Engineer: The target is the alkaline phosphatase synthesis transcriptional regulatory protein SphR, from the Terrabacteria group, possibly just one domain of it: MAIRDGKTVDLTAKEYDLIELLMRNPRRVYSRENLMNVVWGYAYAGDYRTVDVHIRRLREKLEKNPAEPEYIMTKWGVGYYFKG

The starting antibody Fv, with VH and VL each numbered sequentially, is: VH: QVQLQQSGPELVRPGASVKISCKASGYTSDIPEINWVKQRPGQGLEWIGWIDTEIGNPKYNEKFKGKATLTVDKSSSTAFMQLSSLTSEDSAVYFCATVDDSGNNYWGQGTTVTVSS VL: DIVMTQAAFSNPVTLGTSASISCRSSKSLVYSDGNNALYWYLQRPGQSPQLLIYRASNRYSGVPDRFSGSGSGTDFALRISRVEAEDVGVYYCGQSYDDTDTFGTGTKLELK

The two are predicted to dock like this:
């Protein structure tokens, strides 16, 4: 469970772990592969695009305007980071 | 126990539309997306597209744009695929499939669509 | 689209011997961490497909160790040691390199 703008926001376990990792290391850029290996684990059978799905969900739940994120950022060609 | 339960077989006329469903139940891990796959009789597997189960944003194989429309209903944990302007080429078994956030792979049992005049 | 190429049939095999099924992609499937976006599925007659191998060489949970995947880049193989009657079916390779998926046309494993 997380709070944004004074409201609680329900996050799945993986959404929570993903945003917690990013927020604990602000401005550090993580590749999709790195995020999947750290958050889901090396034995995860799914596609690396599941990271993109979860980032999109986090933006929808936590950003004021998900199309123009302020905190959960993409560094194109490299990965994702938290702007801090 | 986890399963993807698809709707039953459909017999439809050319030019009509059909909507088939894929209901997820019994899971304890989040399901990020549902994929849809076509298999014509005696043929191989063909990916149609996938849809994010939370926000409902689809991605399509270009071949199926205009033919297939993917949607979700979060409250019922059900994904849908509508096929429009049906022809005999659309006669096939259609599967839904996913890998959940724990890495478990599930396939629905398949839905047979038969387009006949 | 990334085209996945498989032969339609394997050489027929005798129970207890080995089989090998090849798959070739039109584009390299290698990620930056050295893994490949290549998956193997088995479809037994009348059944839904089932995942056997993920990212080229990793056995999915519950898959017997007689199944192994190998290869990298554009050339991949699935090996089945000690073939059993339940291994009969059609084997598909699939790729998920970006946000698109494609399957090979399938290779039917037949017993002598």
């Amino acid at each position: 469970m997380a709070i944004r703008d004074g409201k609680t926001v329900d996050l799945t376990a993986k959404e929570y772990d993903l945003i917690e990792l990013l927020m604990r290391n602000p401005r550090r850029v993580y590749s999709r592969e790195n995020l999947m290996n750290v958050v889901w684990g090396y034995a995860y059978a799914g596609d690396y695009r599941t990271v993109d799905v979860h980032i999109r969900r986090l933006r929808e739940k936590l950003e004021k305007n998900p199309a123009e994120p302020e905190y959960i950022m993409t560094k194109w060609g490299v990965g994702y980071y938290f702007k801090g | 126990q986890v399963q993807l339960q698809q709707s039953g077989p459909e017999l439809v006329r050319p030019g009509a539309s059909v909507k088939i469903s894929c209901k997820a139940s019994g899971y304890t891990s989040d399901i990020p997306e549902i994929n849809w796959v076509k298999q014509r009789p005696g043929q191989g597997l063909e990916w149609i597209g996938w849809i994010d189960t939370e926000i409902g944003n689809p991605k399509y194989n270009e071949k199926f744009k205009g033919k297939a429309t993917l949607t979700v209903d979060k409250s019922s944990s059900t994904a849908f695929m509508q096929l429009s302007s049906l022809t005999s080429e659309d006669s096939a078994v259609y599967f839904c499939a996913t890998v959940d956030d724990s890495g478990n792979n599930y396939w629905g049992q398949g839905t047979t669509v038969t387009v006949s005049s | 689209d990334i085209v996945m190429t498989q032969a339609a049939f394997s050489n027929p095999v005798t129970l207890g011997t080995s089989a090998s099924i090849s798959c070739r992609s039109s584009k390299s499937l290698v990620y930056s961490d050295g893994n490949n976006a290549l998956y193997w599925y088995l479809q037994r007659p009348g059944q839904s497909p089932q995942l056997l191998i993920y990212r080229a060489s990793n056995r999915y949970s519950g898959v017997p160790d007689r199944f192994s995947g190998s290869g990298s880049g554009t050339d991949f193989a699935l090996r089945i040691s000690r073939v059993e009657a339940e291994d009969v079916g059609v084997y598909y390779c699939g790729q998920s390199y970006d946000d698109t998926d494609t399957f090979g046309t399938g290779t039917k494993l037949e017993l002598k």

Analyst: Every structure and every shift in binding here is a prediction, not a measurement.

Engineer: The first candidate changes VH aspartate 30 to tryptophan and VH aspartate 52 to glutamate. Both aspartates form salt bridges with target Arg57, and Asp30 also rests on target Thr12. Does this hurt binding?

Analyst: Yes, predicted binding suffers. Trp30 lies against target Thr12 and Arg57, and Glu52 against target Val53, but both salt bridges are gone. Losing those charge partners is the likely cost.

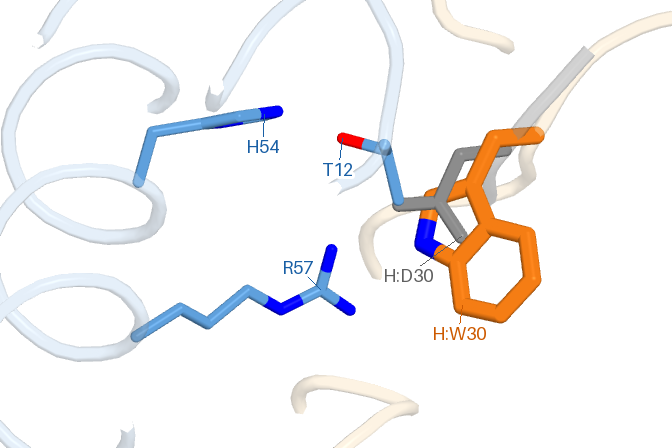
VH aspartate 30 to tryptophan, with the old side chain in gray, the new one in orange, and target Thr12, His54 and Arg57 in blue. Here and below, any dashes link polar atoms that lie close in one sampled model; the text follows the consensus of the predictions, so the two can differ.

Engineer: VL Tyr54 lies along target Ala43, Tyr44 and Ala45, hydrogen bonding to the Ala43 backbone. VL Arg55 bonds to the backbone of target Tyr42, Tyr44 and Gly46 and touches Tyr48. How does changing tyrosine 54 to arginine and arginine 55 to tyrosine alter recognition?

Analyst: Predicted recognition worsens sharply, and no reliable bound arrangement emerges. The swap preserves net charge, so placement probably matters: a ring against this target loop, and an arginine where it can reach several backbone oxygens.

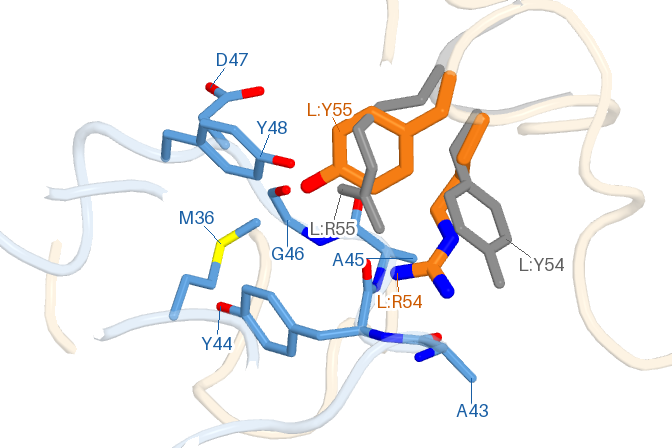
VL tyrosine 54 to arginine and arginine 55 to tyrosine, laid onto the parent's pose beside target Met36 and Ala43 through Tyr48.

Engineer: VH Asp101 touches target Lys14 and hydrogen bonds to target Trp40 and His54. Does a candidate with VH aspartate 101 to leucine, plus VL arginine 55 to valine at that same target loop, outperform the parent sequence?

Analyst: No, it is predicted to bind far worse, and the complex cannot be modelled with confidence. Neither new side chain can form hydrogen bonds, which may explain it, though their effects cannot be separated.

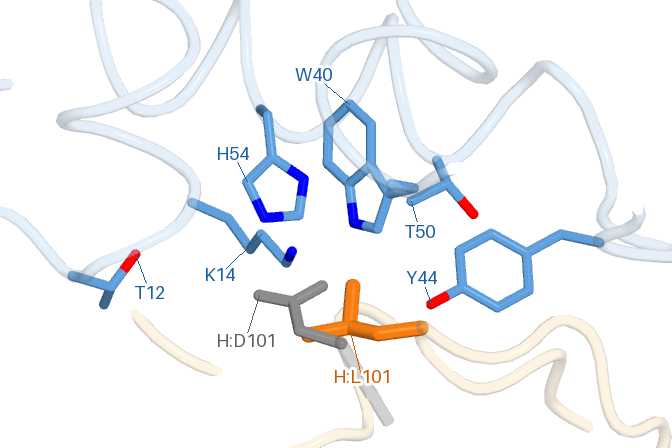
VH aspartate 101 to leucine, near target Lys14, Trp40 and His54.

Engineer: VH Glu33 and VL Asp101 each form a salt bridge with target Arg49 while sitting near target Asp47. VL Ser32 grazes target Glu33. Is it true that VH glutamate 33 to tyrosine, VL serine 32 to lysine and VL aspartate 101 to threonine would leave binding unaffected?

Analyst: No, predicted binding rises, and this becomes the parent sequence. Tyr33 hydrogen bonds to target Asp47 and lies against Arg49 and Thr50. Thr101 hydrogen bonds to target Arg49, while Lys32 stays peripheral. Neutral polar groups plausibly keep hold of the arginine without repelling its acidic neighbour, but no single change can take the credit.

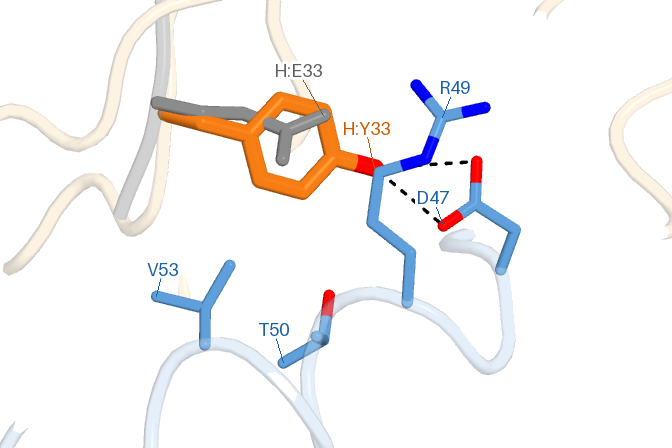
VH glutamate 33 to tyrosine, with target Asp47, Arg49, Thr50 and Val53.

Engineer: VH Asp30 rests on target Thr12, and VL Tyr60 on target Ala45. Do VH aspartate 30 to asparagine and VL tyrosine 60 to histidine strengthen the hold?

Analyst: No, the modelled hold weakens. Asn30 makes no lasting contact, and the smaller His60 ring hardly reaches target Ala45. Either loss could be responsible.

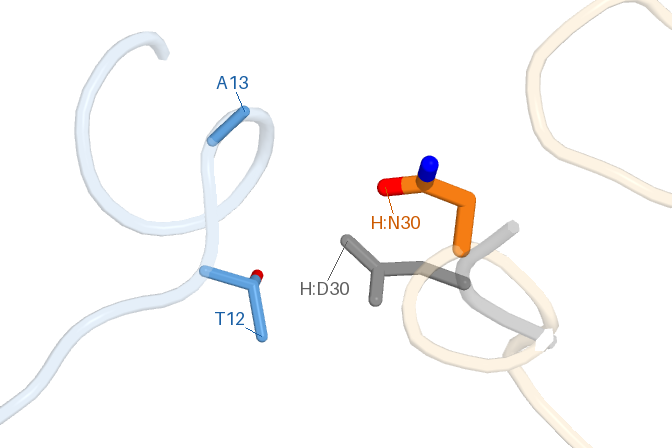
VH aspartate 30 to asparagine, beside target Thr12 and Ala13.

Engineer: In this parent, VH Asp101 touches target Lys14 and hydrogen bonds to target Trp40. Does aspartate 101 to isoleucine, on its own, hurt binding?

Analyst: Yes, it is predicted to hurt. Ile101 still touches target Lys14 but cannot accept a hydrogen bond from the Trp40 ring. The site seems to need a polar partner.

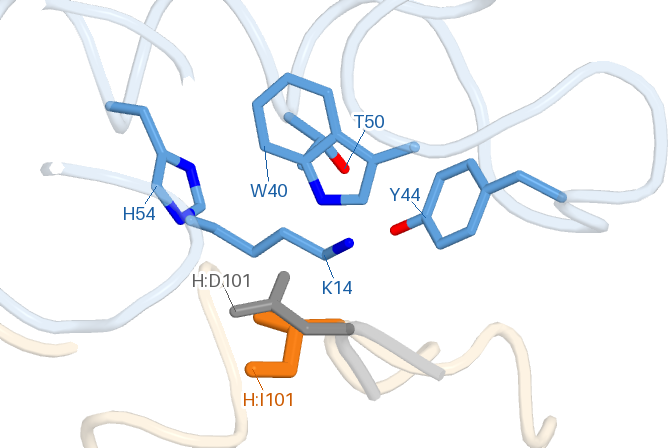
VH aspartate 101 to isoleucine, with target Lys14, Trp40 and His54.

Engineer: VH Ile31 bonds to target Arg57 through its backbone, and VH Asp101 still meets target Lys14 and Trp40. How do isoleucine 31 to leucine and aspartate 101 to asparagine alter recognition?

Analyst: Predicted recognition improves, so both changes enter the parent sequence. Leu31 keeps the backbone bond. Asn101 keeps the contact with target Lys14 and the bond to Trp40, and now also sits snugly against that ring. This suggests position 101 needs hydrogen bonding more than charge, although Leu31 may contribute to the gain.

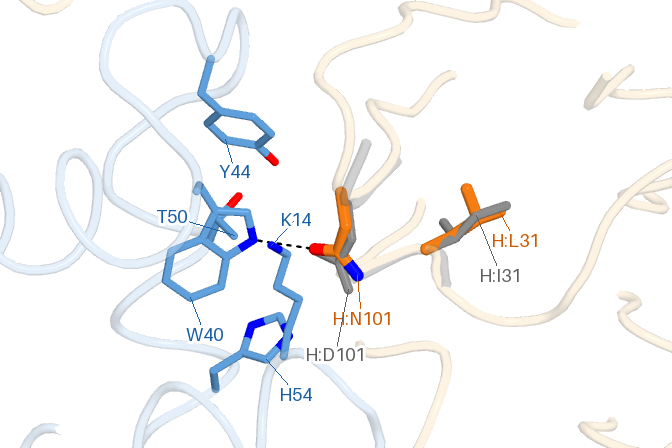
VH aspartate 101 to asparagine and isoleucine 31 to leucine, with target Lys14, Trp40, Tyr44 and His54.

Engineer: VL Tyr39 hydrogen bonds to the backbone of target Gly46 and presses against Asp47. Does the tyrosine 39 to histidine candidate outperform the parent sequence?

Analyst: Yes, it does in the predictions, and it becomes the new parent. His39 only brushes target Asp47, so its own contacts do not explain the gain. Elsewhere, VH Asn105 gains a bond to the backbone of target Ala45, and VH Asp30 one to target Thr12. Removing the bulky tyrosine ring may let the interface settle differently.

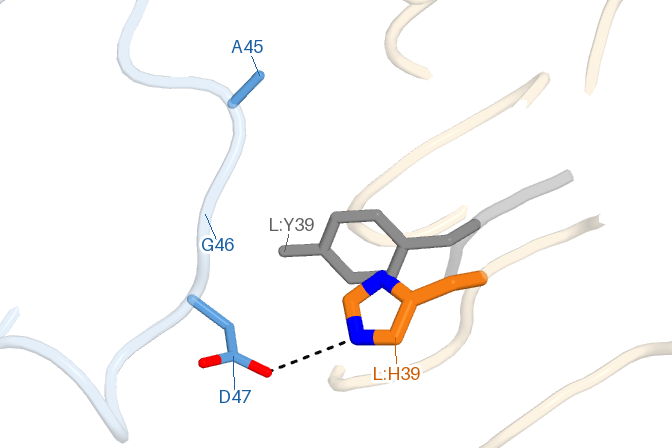
VL tyrosine 39 to histidine, next to target Ala45, Gly46 and Asp47.

Engineer: VH Asp52 lies against target Arg57 in a salt bridge, and VL Tyr54 covers target Tyr44 and Ala45. Would VH aspartate 52 to threonine with VL tyrosine 54 to tryptophan leave binding unaffected?

Analyst: No, expected binding drops steeply, with no dependable model of the complex. Threonine cannot form the salt bridge and tryptophan may crowd the target loop, but without a structure both explanations are tentative.

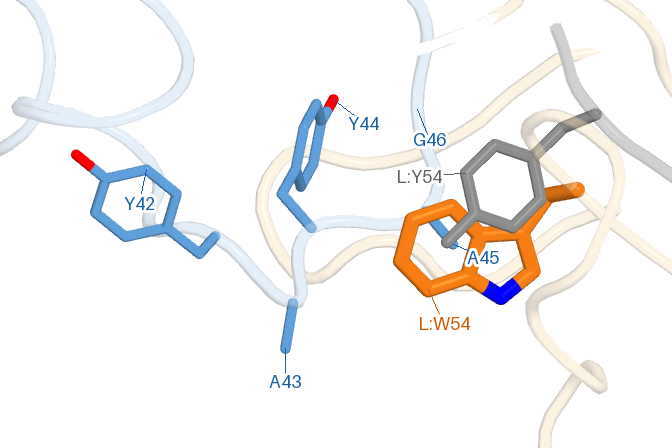
VL tyrosine 54 to tryptophan, beside target Tyr42 through Gly46.

Engineer: VL Ser96 hydrogen bonds to target Asp47. VL Asp99 skims target Arg49, and the backbone of VL Thr100 bonds to that arginine. Do serine 96 to methionine, aspartate 99 to tyrosine and threonine 100 to tyrosine strengthen the hold?

Analyst: No, predicted binding is much weaker. Met96 touches target Asp47 and Arg49 but offers no hydrogen bond. Tyr99 makes a backbone bond to target Arg49 and touches target Asp52, while Tyr100 loses its backbone bond. Three larger side chains probably fit poorly around this charged patch.

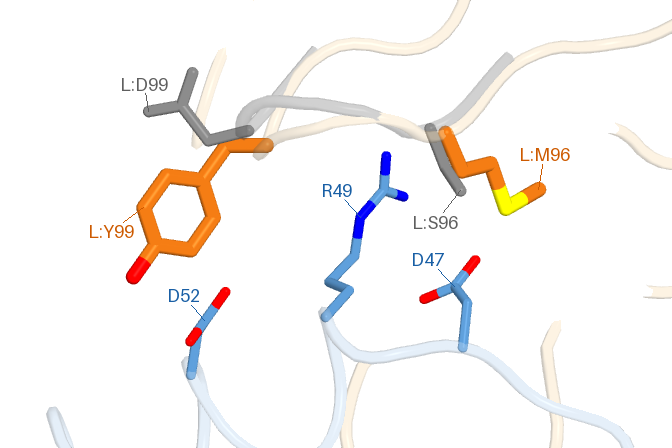
VL serine 96 to methionine and aspartate 99 to tyrosine, with target Asp47, Arg49 and Asp52.

Engineer: VH Asp30 and Asp52 both pair with target Arg57, Asp30 also bonds to target Thr12, and VL Tyr54 covers target Tyr44 and Ala45. Do VH aspartate 30 to serine, VH aspartate 52 to glutamate and VL tyrosine 54 to methionine hurt binding?

Analyst: Yes, the predicted loss is large. Glu52 keeps a salt bridge this time, but Ser30 leaves target Thr12 and scarcely reaches Arg57. Met54 touches target Ala43 and Ala45 but misses Tyr44. The losses at VH 30 and VL 54 are both plausible causes.

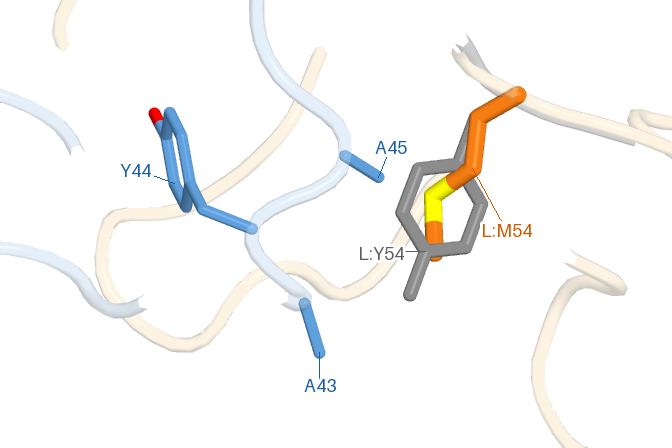
VL tyrosine 54 to methionine, with the parent laid onto the new pose by target Ala43, Tyr44 and Ala45.

Engineer: VL Tyr54 lies on target Tyr44 and Ala45, VL Ser96 bonds to target Asp47, and the VL Thr100 backbone to target Arg49. How do tyrosine 54 to tryptophan, serine 96 to asparagine and threonine 100 to tyrosine alter recognition?

Analyst: Modelled recognition is far worse. Trp54 covers target Ala43 through Ala45 and Asn96 keeps the Asp47 bond, so their contacts do not explain it. Tyr100 again loses the backbone bond to target Arg49, making it a suspect, though it is never tried alone.

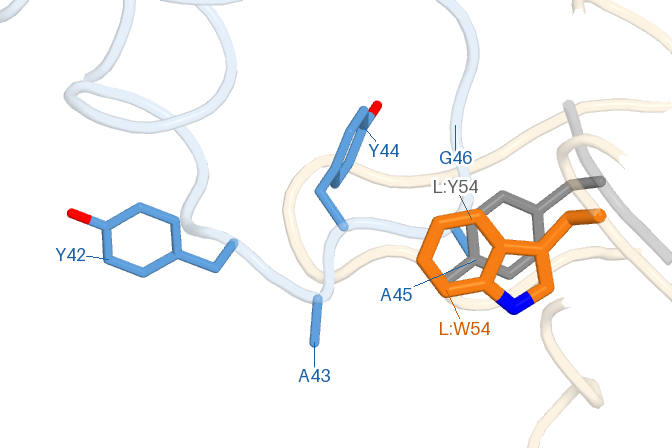
VL tyrosine 54 to tryptophan, along target Tyr42 through Gly46.

Engineer: VL Asp33 hydrogen bonds to target Tyr48 and sits against the like charge of target Glu33. Does the aspartate 33 to serine candidate outperform the parent sequence?

Analyst: No, it is predicted to bind less well. Ser33 removes the repulsion, and both it and VL Asn35 bond to target Glu33. However, its bond to target Tyr48 disappears, as does the one from VH Asp30 to target Thr12. Those losses apparently outweigh the relief.

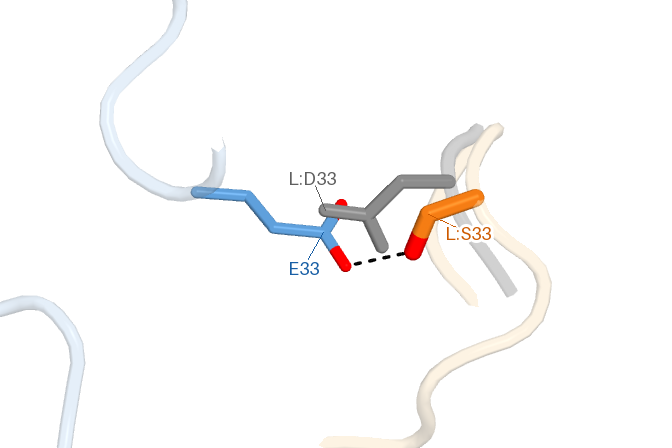
VL aspartate 33 to serine, with the parent laid onto the new pose beside target Glu33.

Engineer: VH Asn57 touches target Arg56, and VH Asn105 bonds to the backbone of target Ala45. VL Arg55 touches target Met36 and bonds to the Tyr44 and Gly46 backbone. Would VH asparagine 57 to tryptophan, VH asparagine 105 to leucine and VL arginine 55 to tryptophan leave binding unaffected?

Analyst: No, predicted binding falls a long way. Trp57 still touches target Arg56, but Leu105 loses contact. Trp55 lies against target Asp47 and Tyr48 and keeps only the Gly46 bond. The added bulk probably cannot replace the lost bonds to the loop's backbone.

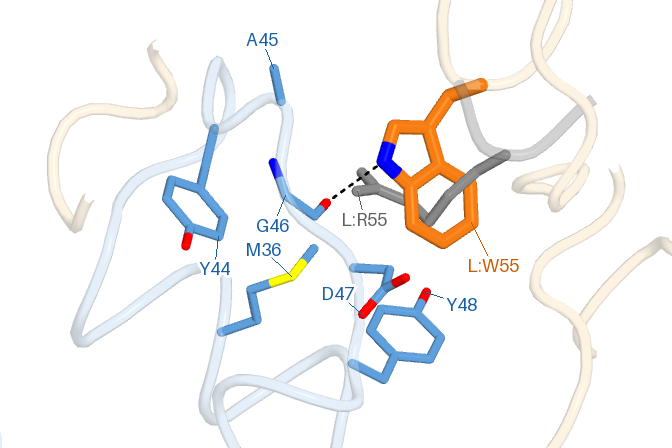
VL arginine 55 to tryptophan, with target Met36 and Tyr44 through Tyr48.

Engineer: VL His39 only brushes target Asp47. Does histidine 39 to lysine strengthen the hold?

Analyst: No, predicted binding stays roughly where it is, and the parent keeps histidine. Lys39 forms a salt bridge with target Asp47, but the cost of shedding water and fixing a flexible side chain may cancel the benefit.

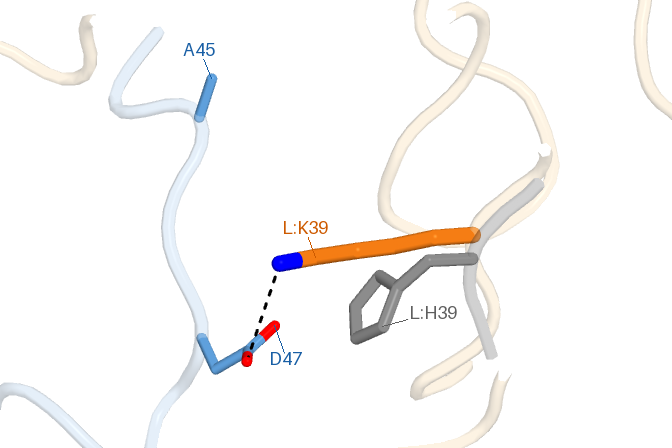
VL histidine 39 to lysine, near target Ala45 and Asp47.

Engineer: Which design comes out best overall?

Analyst: The one carrying VH Leu31, Tyr33 and Asn101 with VL Lys32, His39 and Thr101. It has a confidently modelled interface and is predicted to bind far better than the start: VH: QVQLQQSGPELVRPGASVKISCKASGYTSDLPYINWVKQRPGQGLEWIGWIDTEIGNPKYNEKFKGKATLTVDKSSSTAFMQLSSLTSEDSAVYFCATVDNSGNNYWGQGTTVTVSS VL: DIVMTQAAFSNPVTLGTSASISCRSSKSLVYKDGNNALHWYLQRPGQSPQLLIYRASNRYSGVPDRFSGSGSGTDFALRISRVEAEDVGVYYCGQSYDDTTTFGTGTKLELK

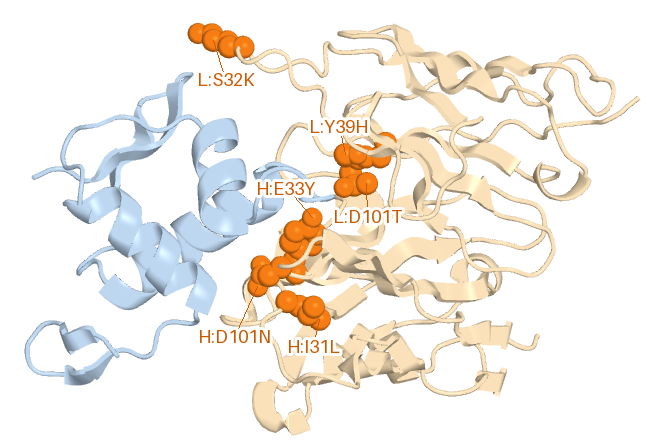
The whole final complex, with the target in pale blue, the binder in pale orange, and side chains that differ from the start as orange spheres.

Engineer: What does this target want from a binder?

Analyst: The predictions favor acids facing its basic helix: VH Asp30 and Asp52 at target Arg57, and VH Glu54 at target Lys61. Around target Asp47 and Arg49 they favor neutral partners, with VH Tyr33 and Trp50 lying against the arginine and VL Ser96, Thr100 and Thr101 supplying hydrogen bonds. Target Trp40 suits a small hydrogen bond acceptor such as asparagine at VH 101, and target Tyr48 suits VL Asp33.

Along the target loop from Tyr44 to Gly46, they favor VL Tyr54 for its flat ring, and VL Arg55 and VH Asn105 for backbone bonds. Every candidate altering VL 54 or 55 is predicted to bind far worse, though always alongside another change. At VL 39, histidine does better than tyrosine, and lysine about matches histidine.

The predictions argue against trading hydrogen bonding side chains for hydrophobic ones, crowding the VL loop around position 100 with large residues, and assuming that a new salt bridge or one less repulsion must help.